A nanobody against ribosomal protein S6e

The surface covered by the nanobody was a patch of short helices and loops on the 30S ribosomal protein S6e from unclassified Diapherotrites, where hydrophobic side chains lay among charged and polar ones.

Target sequence: MIVNLANPKTKKTYNVKTEGLVFIGRKLGETVDLNVINLKGEGQITGGSTKTGSPMVPFVTGSIQKKVLLSKGLAFKSRFKGEKKRRTVFGNTINEKVEQVNMKIVKIDHSVNLDELFPQKKKEEKK

Starting nanobody sequence: DVQLQESGGGLVQAGGSLRLSCAASGSVSSFKLMGWWRQAPGKEREFVARIDKYGDIVLADSVKGRFTISIDSAENTLALQMNRLKPEDTAVYYCFAYNQNKYWGQGTQVTVSS

Predicted starting complex, target first:
């Protein structure tokens, strides 16, 4: 599983690779202790997607895939190739089918150096 | 290699209680997470409850207030106390443990009659 961990204060996002089972049963909007990814802090689950790319949505309860008709609130093109589009979505509760989880940091211990722990493009540019 | 063995399953009337136990061949304190999944006939395996090494507990909404999960380090077991059982709780219950590898038990049948 990949956790996309955003720090709203620094506006940086980190890709944290972890075993997804530590998030089983957690829901969109929950604040969880970051000790599950070996960090001292708290983070709020803001989104996620399944291995097949279905986005998690707050309006479907549980750990289920469902085809829904979406026309409003879609951030993608409102140009509407066909106006409304049936999309496969995933419910609000994480299970083993979830591959990516989006989190925002709520609280982080200042001793934690995220840039050092999770180097991304900077690793390619460093040295 | 870790082996997990469930016990305590059986037949019970609705409203009754059962206690499942899971014995581990390795130390339960060595796992990052332990838990219970269940599978009813014709359905996918679903999450029931889990506990991590920090004592953080998550329960499925369908079992909150009825099920309790715990680790007994002295007995080296994971337990699931199931109260106010309903027919929809009928399933094979699997013990699960995780550290760097995933371990599943063989499962124990729980049948709740109306």
């Amino acid at each position: 599983m990949i956790v996309n961990l955003a720090n709203p204060k620094t506006k940086k996002t980190y890709n944290v690779k972890t075993e997804g089972l530590v998030f089983i049963g957690r829901k969109l909007g929950e604040t969880v202790d970051l000790n599950v990814i070996n960090l001292k802090g708290e983070g709020q689950i803001t989104g996620g997607s399944t291995k097949t790319g279905s986005p998690m949505v707050p309006f479907v309860t549980g750990s289920i895939q469902k085809k829904v008709l979406l026309s409003k609130g879609l951030a993608f093109k409102s140009r509407f190739k066909g106006e409304k589009k049936r999309r496969t979505v995933f419910g609000n509760t994480i299970n083993e089918k979830v591959e990516q989880v989006n989190m925002k940091i709520v609280k982080i211990d200042h001793s934690v150096n995220l840039d050092e722990l999770f180097p991304q493009k900077k690793k390619e540019e460093k040295k | 290699d870790v082996q997990l063995q469930e016990s305590g399953g059986g037949l019970v009337q609705a409203g009754g209680s059962l206690r499942l136990s899971c014995a581990a061949s390795g130390s339960v304190s060595s796992f990052k997470l332990m838990g219970w999944w269940r599978q009813a006939p014709g359905k996918e395996r679903e999450f029931v409850a889990r506990i991590d090494k920090y004592g953080d507990i998550v329960l499925a909404d369908s079992v909150k207030g009825r099920f309790t999960i715990s680790i007994d380090s002295a007995e080296n077991t994971l337990a699931l106390q199931m109260n106010r059982l309903k027919p929809e709780d009928t399933a094979v219950y699997y013990c699960f443990a995780y550290n760097q590898n995933k371990y599943w038990g063989q499962g124990t049948q729980v049948t709740v009659s109306s």

Residues are numbered sequentially along each chain, not by an antibody scheme. Every structure and binding effect described here was computed, not measured.

At the start, the binder's framework residues W37 and F47 rested on target I24. CDR2 lay near target R26 and N35, and CDR3 met target E19 and L21. Each mutant was made from and compared with the reference, the best design so far, and its replacements were kept only if it improved on that design.

Consider Y54N with D56I: relative to the reference, predicted affinity was lowered. In CDR2, Y54 had lain against target N35 and D56 had formed a salt bridge with target R26. The mutant could not be placed reliably, and the loss of either ring or charge may have been responsible.

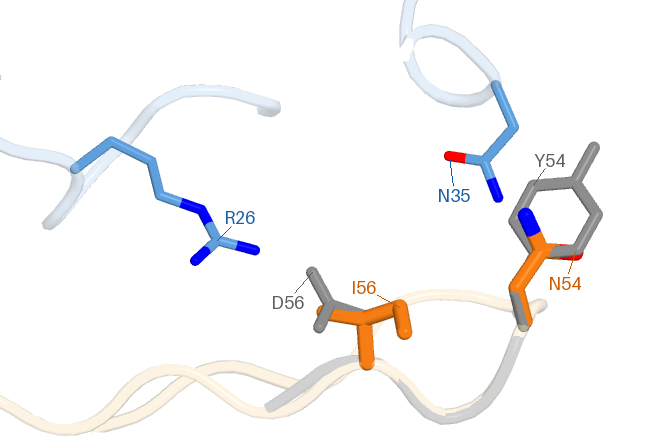
Y54N and D56I overlaid on the earlier pose, with old side chains in gray, new ones in orange, and target R26 and N35 in blue. These views use one predicted model apiece and draw its polar contacts as dashes; the description keeps to bonds found in a majority of the models.

V58N and K102N together yielded a binder predicted to be looser. V58 in CDR2 had covered target G25 and R26, while K102 in CDR3 had paired with target E19 and touched L21. No dependable pose emerged, but asparagine offers neither valine's hydrophobic surface nor lysine's charge.

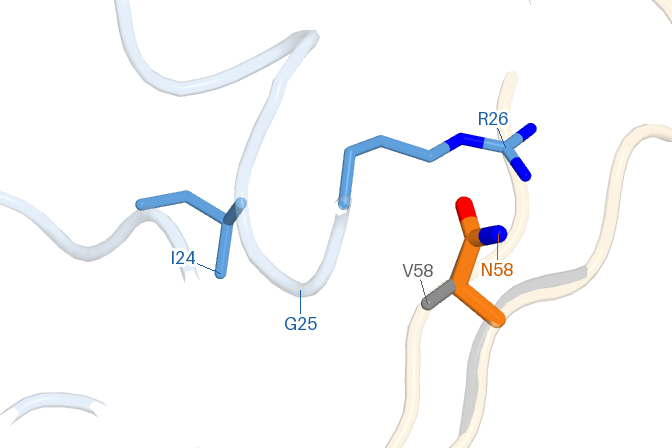
V58N overlaid on the earlier pose beside target I24, G25 and R26.

With Y54H, modelled affinity stayed about where it was. Histidine leaned on target N35 as tyrosine had, suggesting that either ring could serve.

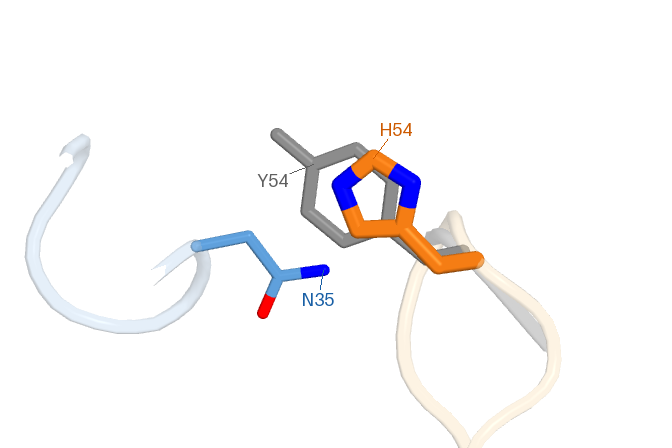
Y54H beside target N35.

For the mutant carrying D52L and D56R, predicted binding was weaker than the reference's. In CDR2, D52 had only grazed target N35 and V36, whereas D56 had paired with target R26. The new pose was uncertain, but removing two acids and adding a positive charge probably disfavored the approach to that arginine.

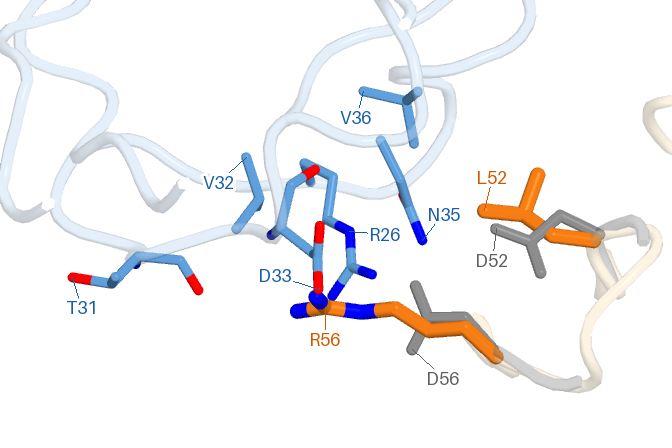
D52L and D56R overlaid on the earlier pose near target R26, D33, N35 and V36.

Consider D52E, which raised predicted affinity greatly. Where aspartate had scarcely reached the target, glutamate, one methylene longer, formed a salt bridge with target R26 and pressed against V36. The extra reach probably explained the gain. Binder L33 also met target V22 and binder R50 gained a hydrogen bond to the backbone of target I24, although binder K102 left target L21. This mutant became the reference.

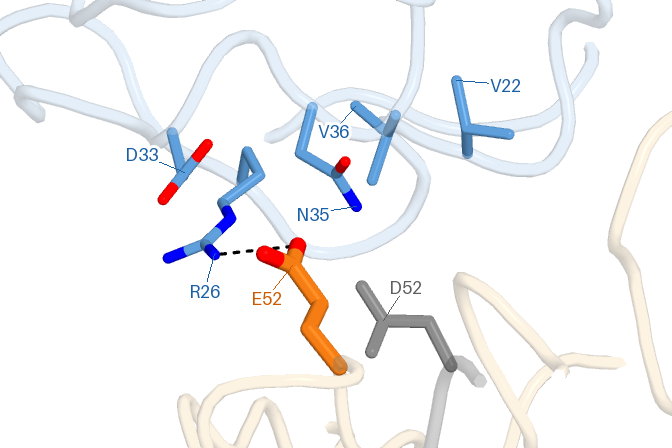
D52E near target V22, R26 and V36.

E52D with N99R yielded a far looser binder in the prediction. Position 52 lost its hold on target R26 and V36, and binder K32 lost a hydrogen bond to target N38. Position 99 in CDR3 made no lasting contact in either form, so the shortened acid seemed the likelier cause.

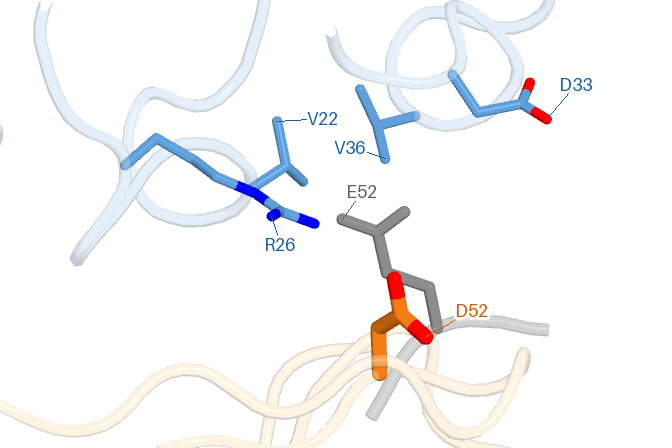
E52D near target R26 and V36.

With K32E and E52D, computed affinity fell. The CDR1 replacement removed the hydrogen bond to target N38, while D52 lost the bridge to target R26 and merely brushed V36. Binder L33 and R50 also lost their respective contacts with target V22 and I24. The share due to K32E could not be separated.

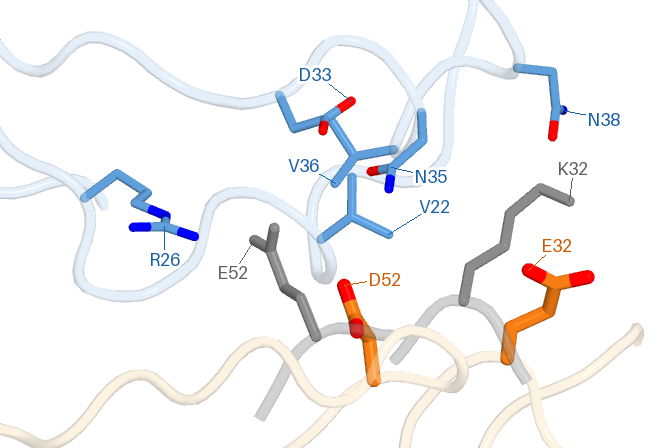
K32E and E52D near target R26, V36 and N38.

Binding of the E52K mutant was predicted to be far weaker than that of the reference. No reliable pose was found, plausibly because a positive charge now stood where glutamate had paired with target R26.

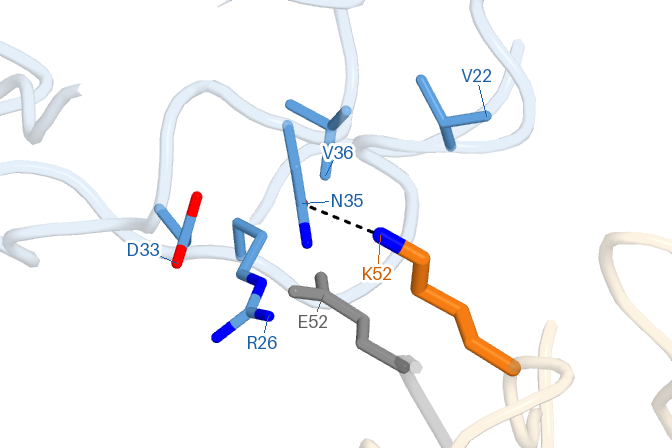
E52K near target R26 and V36.

Consider L33F with Y54L: predicted affinity was neither appreciably raised nor lowered. In CDR1, phenylalanine kept the contact with target V22 and added L21, while L54 gave up target N35 and only skimmed target D33. The effects may have cancelled, or both may have been small.

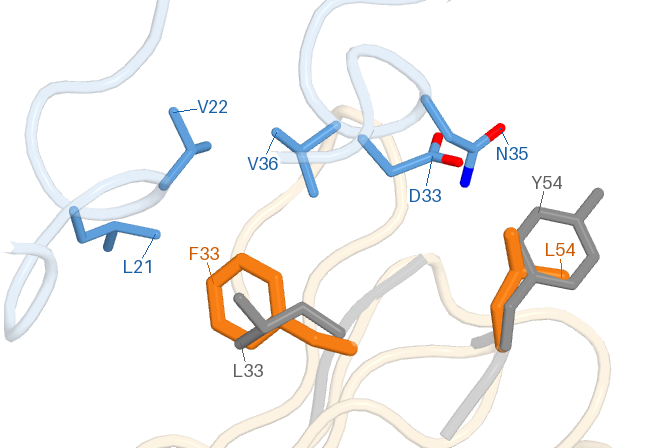
L33F and Y54L near target L21, V22, D33 and N35.

Y54H and Q100N yielded a binder modelled as tighter, and both were carried forward. H54 retained the contact with target N35 and now also lay against target D33, hydrogen bonding to it as an imidazole ring can. In CDR3, N100 kept the hydrogen bond that glutamine had made to target N38. Since Y54H alone had been neutral in an earlier background, neither replacement could take sole credit.

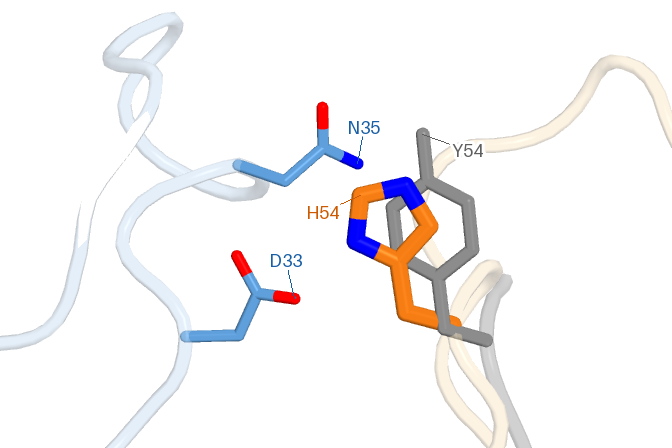
Y54H beside target D33 and N35.

With L33A, predicted affinity rose, and the mutant became the reference. Alanine hardly reached target V22, on which leucine had rested, but binder R50 now settled against that valine. The smaller side chain may have made room for the arginine, although bulky phenylalanine had been tolerated alongside Y54L.

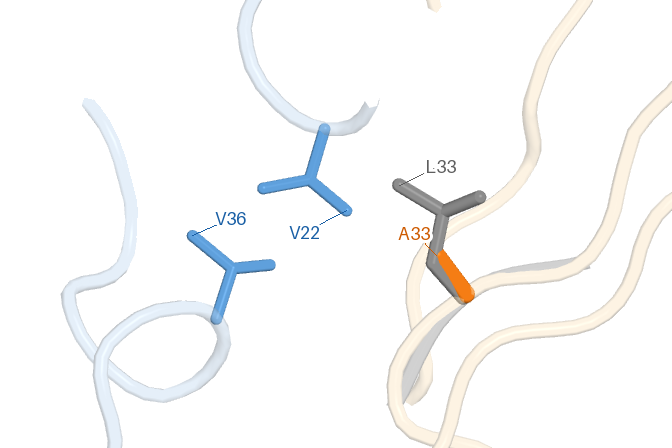
L33A near target V22 and V36.

For the R50Q mutant, computed binding was far weaker. This CDR2 arginine had hydrogen bonded to the backbone of target L21, V22 and I24, despite the like charge of target R26 nearby. Glutamine is shorter and has fewer donors, which may explain why no convincing pose emerged.

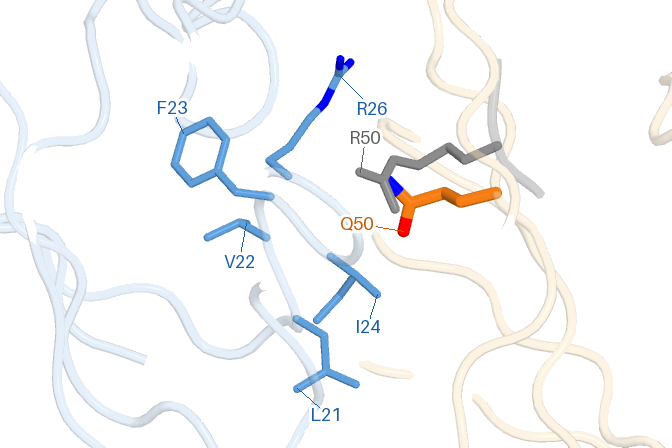
R50Q near target L21, V22, I24 and R26.

Consider R50K with Y98L, which lowered predicted affinity sharply. Lysine kept the backbone bonds to target V22 and I24 but not L21. In CDR3, leucine touched target L21 and V22, whereas tyrosine had touched E19 and V22. Binder H54 and N100 lost their hydrogen bonds and binder F96 left target L21. New framework contacts with target E96 and K97 evidently did not compensate, and either replacement could have caused the decline.

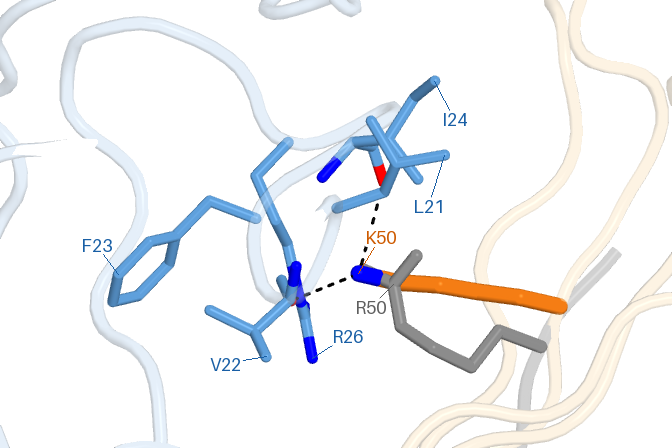
R50K near target L21, V22, I24 and R26.

Y98R yielded a binder expected to be far looser, with no trustworthy pose. Although arginine might have paired with target E19, it was presumably a poor substitute for the ring that had lain across that residue and target V22.

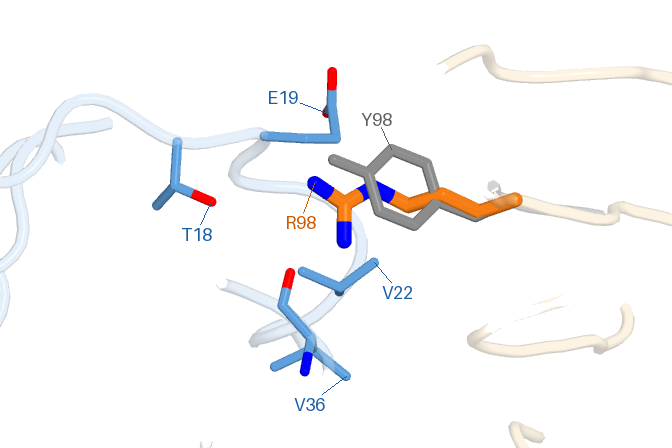
Y98R overlaid on the earlier pose near target E19 and V22.

With K102M, modelled affinity fell steeply. Lysine had run along target E19 and L21 and formed a salt bridge with the former. The mutant's placement was uncertain, but methionine preserves much of lysine's nonpolar length, which pointed to the missing charge.

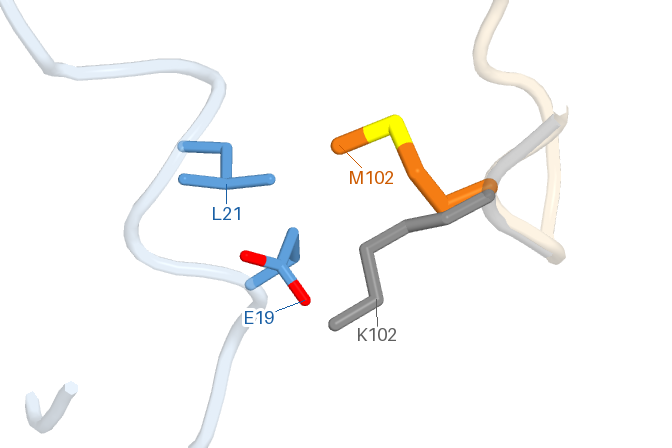
K102M overlaid on the earlier pose beside target E19 and L21.

The E52L mutant was predicted to bind far more weakly than the reference and could not be positioned with confidence. Leucine might suit target V36, but it could not replace glutamate's salt bridge to target R26.

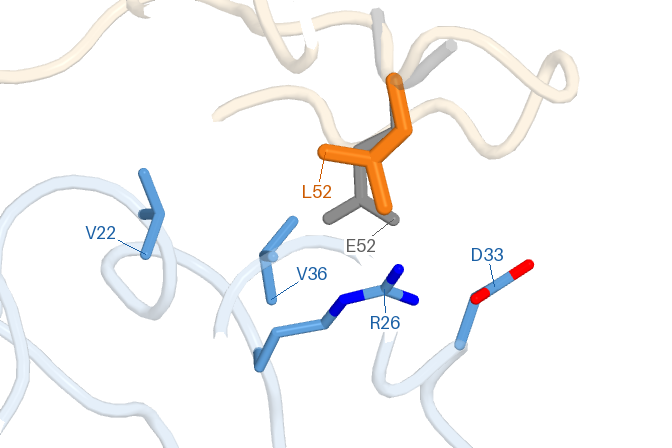
E52L overlaid on the earlier pose near target R26 and V36.

Consider E52D alone: predicted affinity was greatly lowered, and no secure pose remained. The charge was unchanged, so the result suggested that the acid needed glutamate's length to engage target R26 and V36.

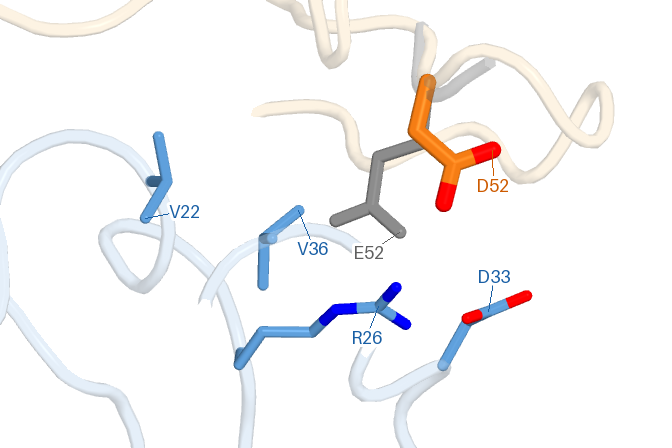
E52D overlaid on the earlier pose near target R26 and V36.

The best design overall carried L33A, D52E, Y54H and Q100N. Its interface was modelled with confidence, and its predicted binding was far better than that of the starting nanobody.

Final sequence: DVQLQESGGGLVQAGGSLRLSCAASGSVSSFKAMGWWRQAPGKEREFVARIEKHGDIVLADSVKGRFTISIDSAENTLALQMNRLKPEDTAVYYCFAYNNNKYWGQGTQVTVSS

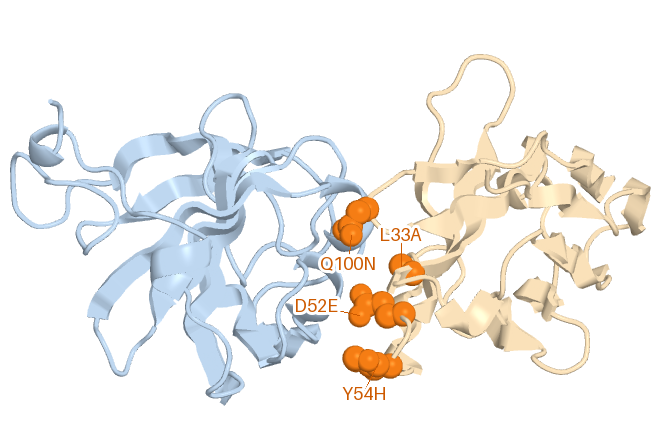
The final complex, with the target in pale blue, the binder in pale orange and the side chains that differ from the start as orange spheres.

The predictions favored a binder that covered the target's hydrophobic L21, V22 and I24 and met the neighboring charges with side chains of sufficient reach. Binder W37, F47, F96, Y98 and W104 supplied aromatic cover, though only Y98 was varied. The clearest preferences were for glutamate at binder position 52 to reach target R26, arginine at 50 to bond to the target backbone, tyrosine at 98 to lie across target E19 and V22, and lysine at 102 to pair with target E19. Alanine was preferred to leucine at binder position 33, and H54 and N100 were favored as a pair. Binder K32, D56 and V58 seemed worth keeping, although they were replaced only in double mutants. The predictions argued against shortening, neutralizing or reversing the acid at 52, putting glutamine at 50 or arginine at 98, combining R50K with Y98L, and removing the charge at 102.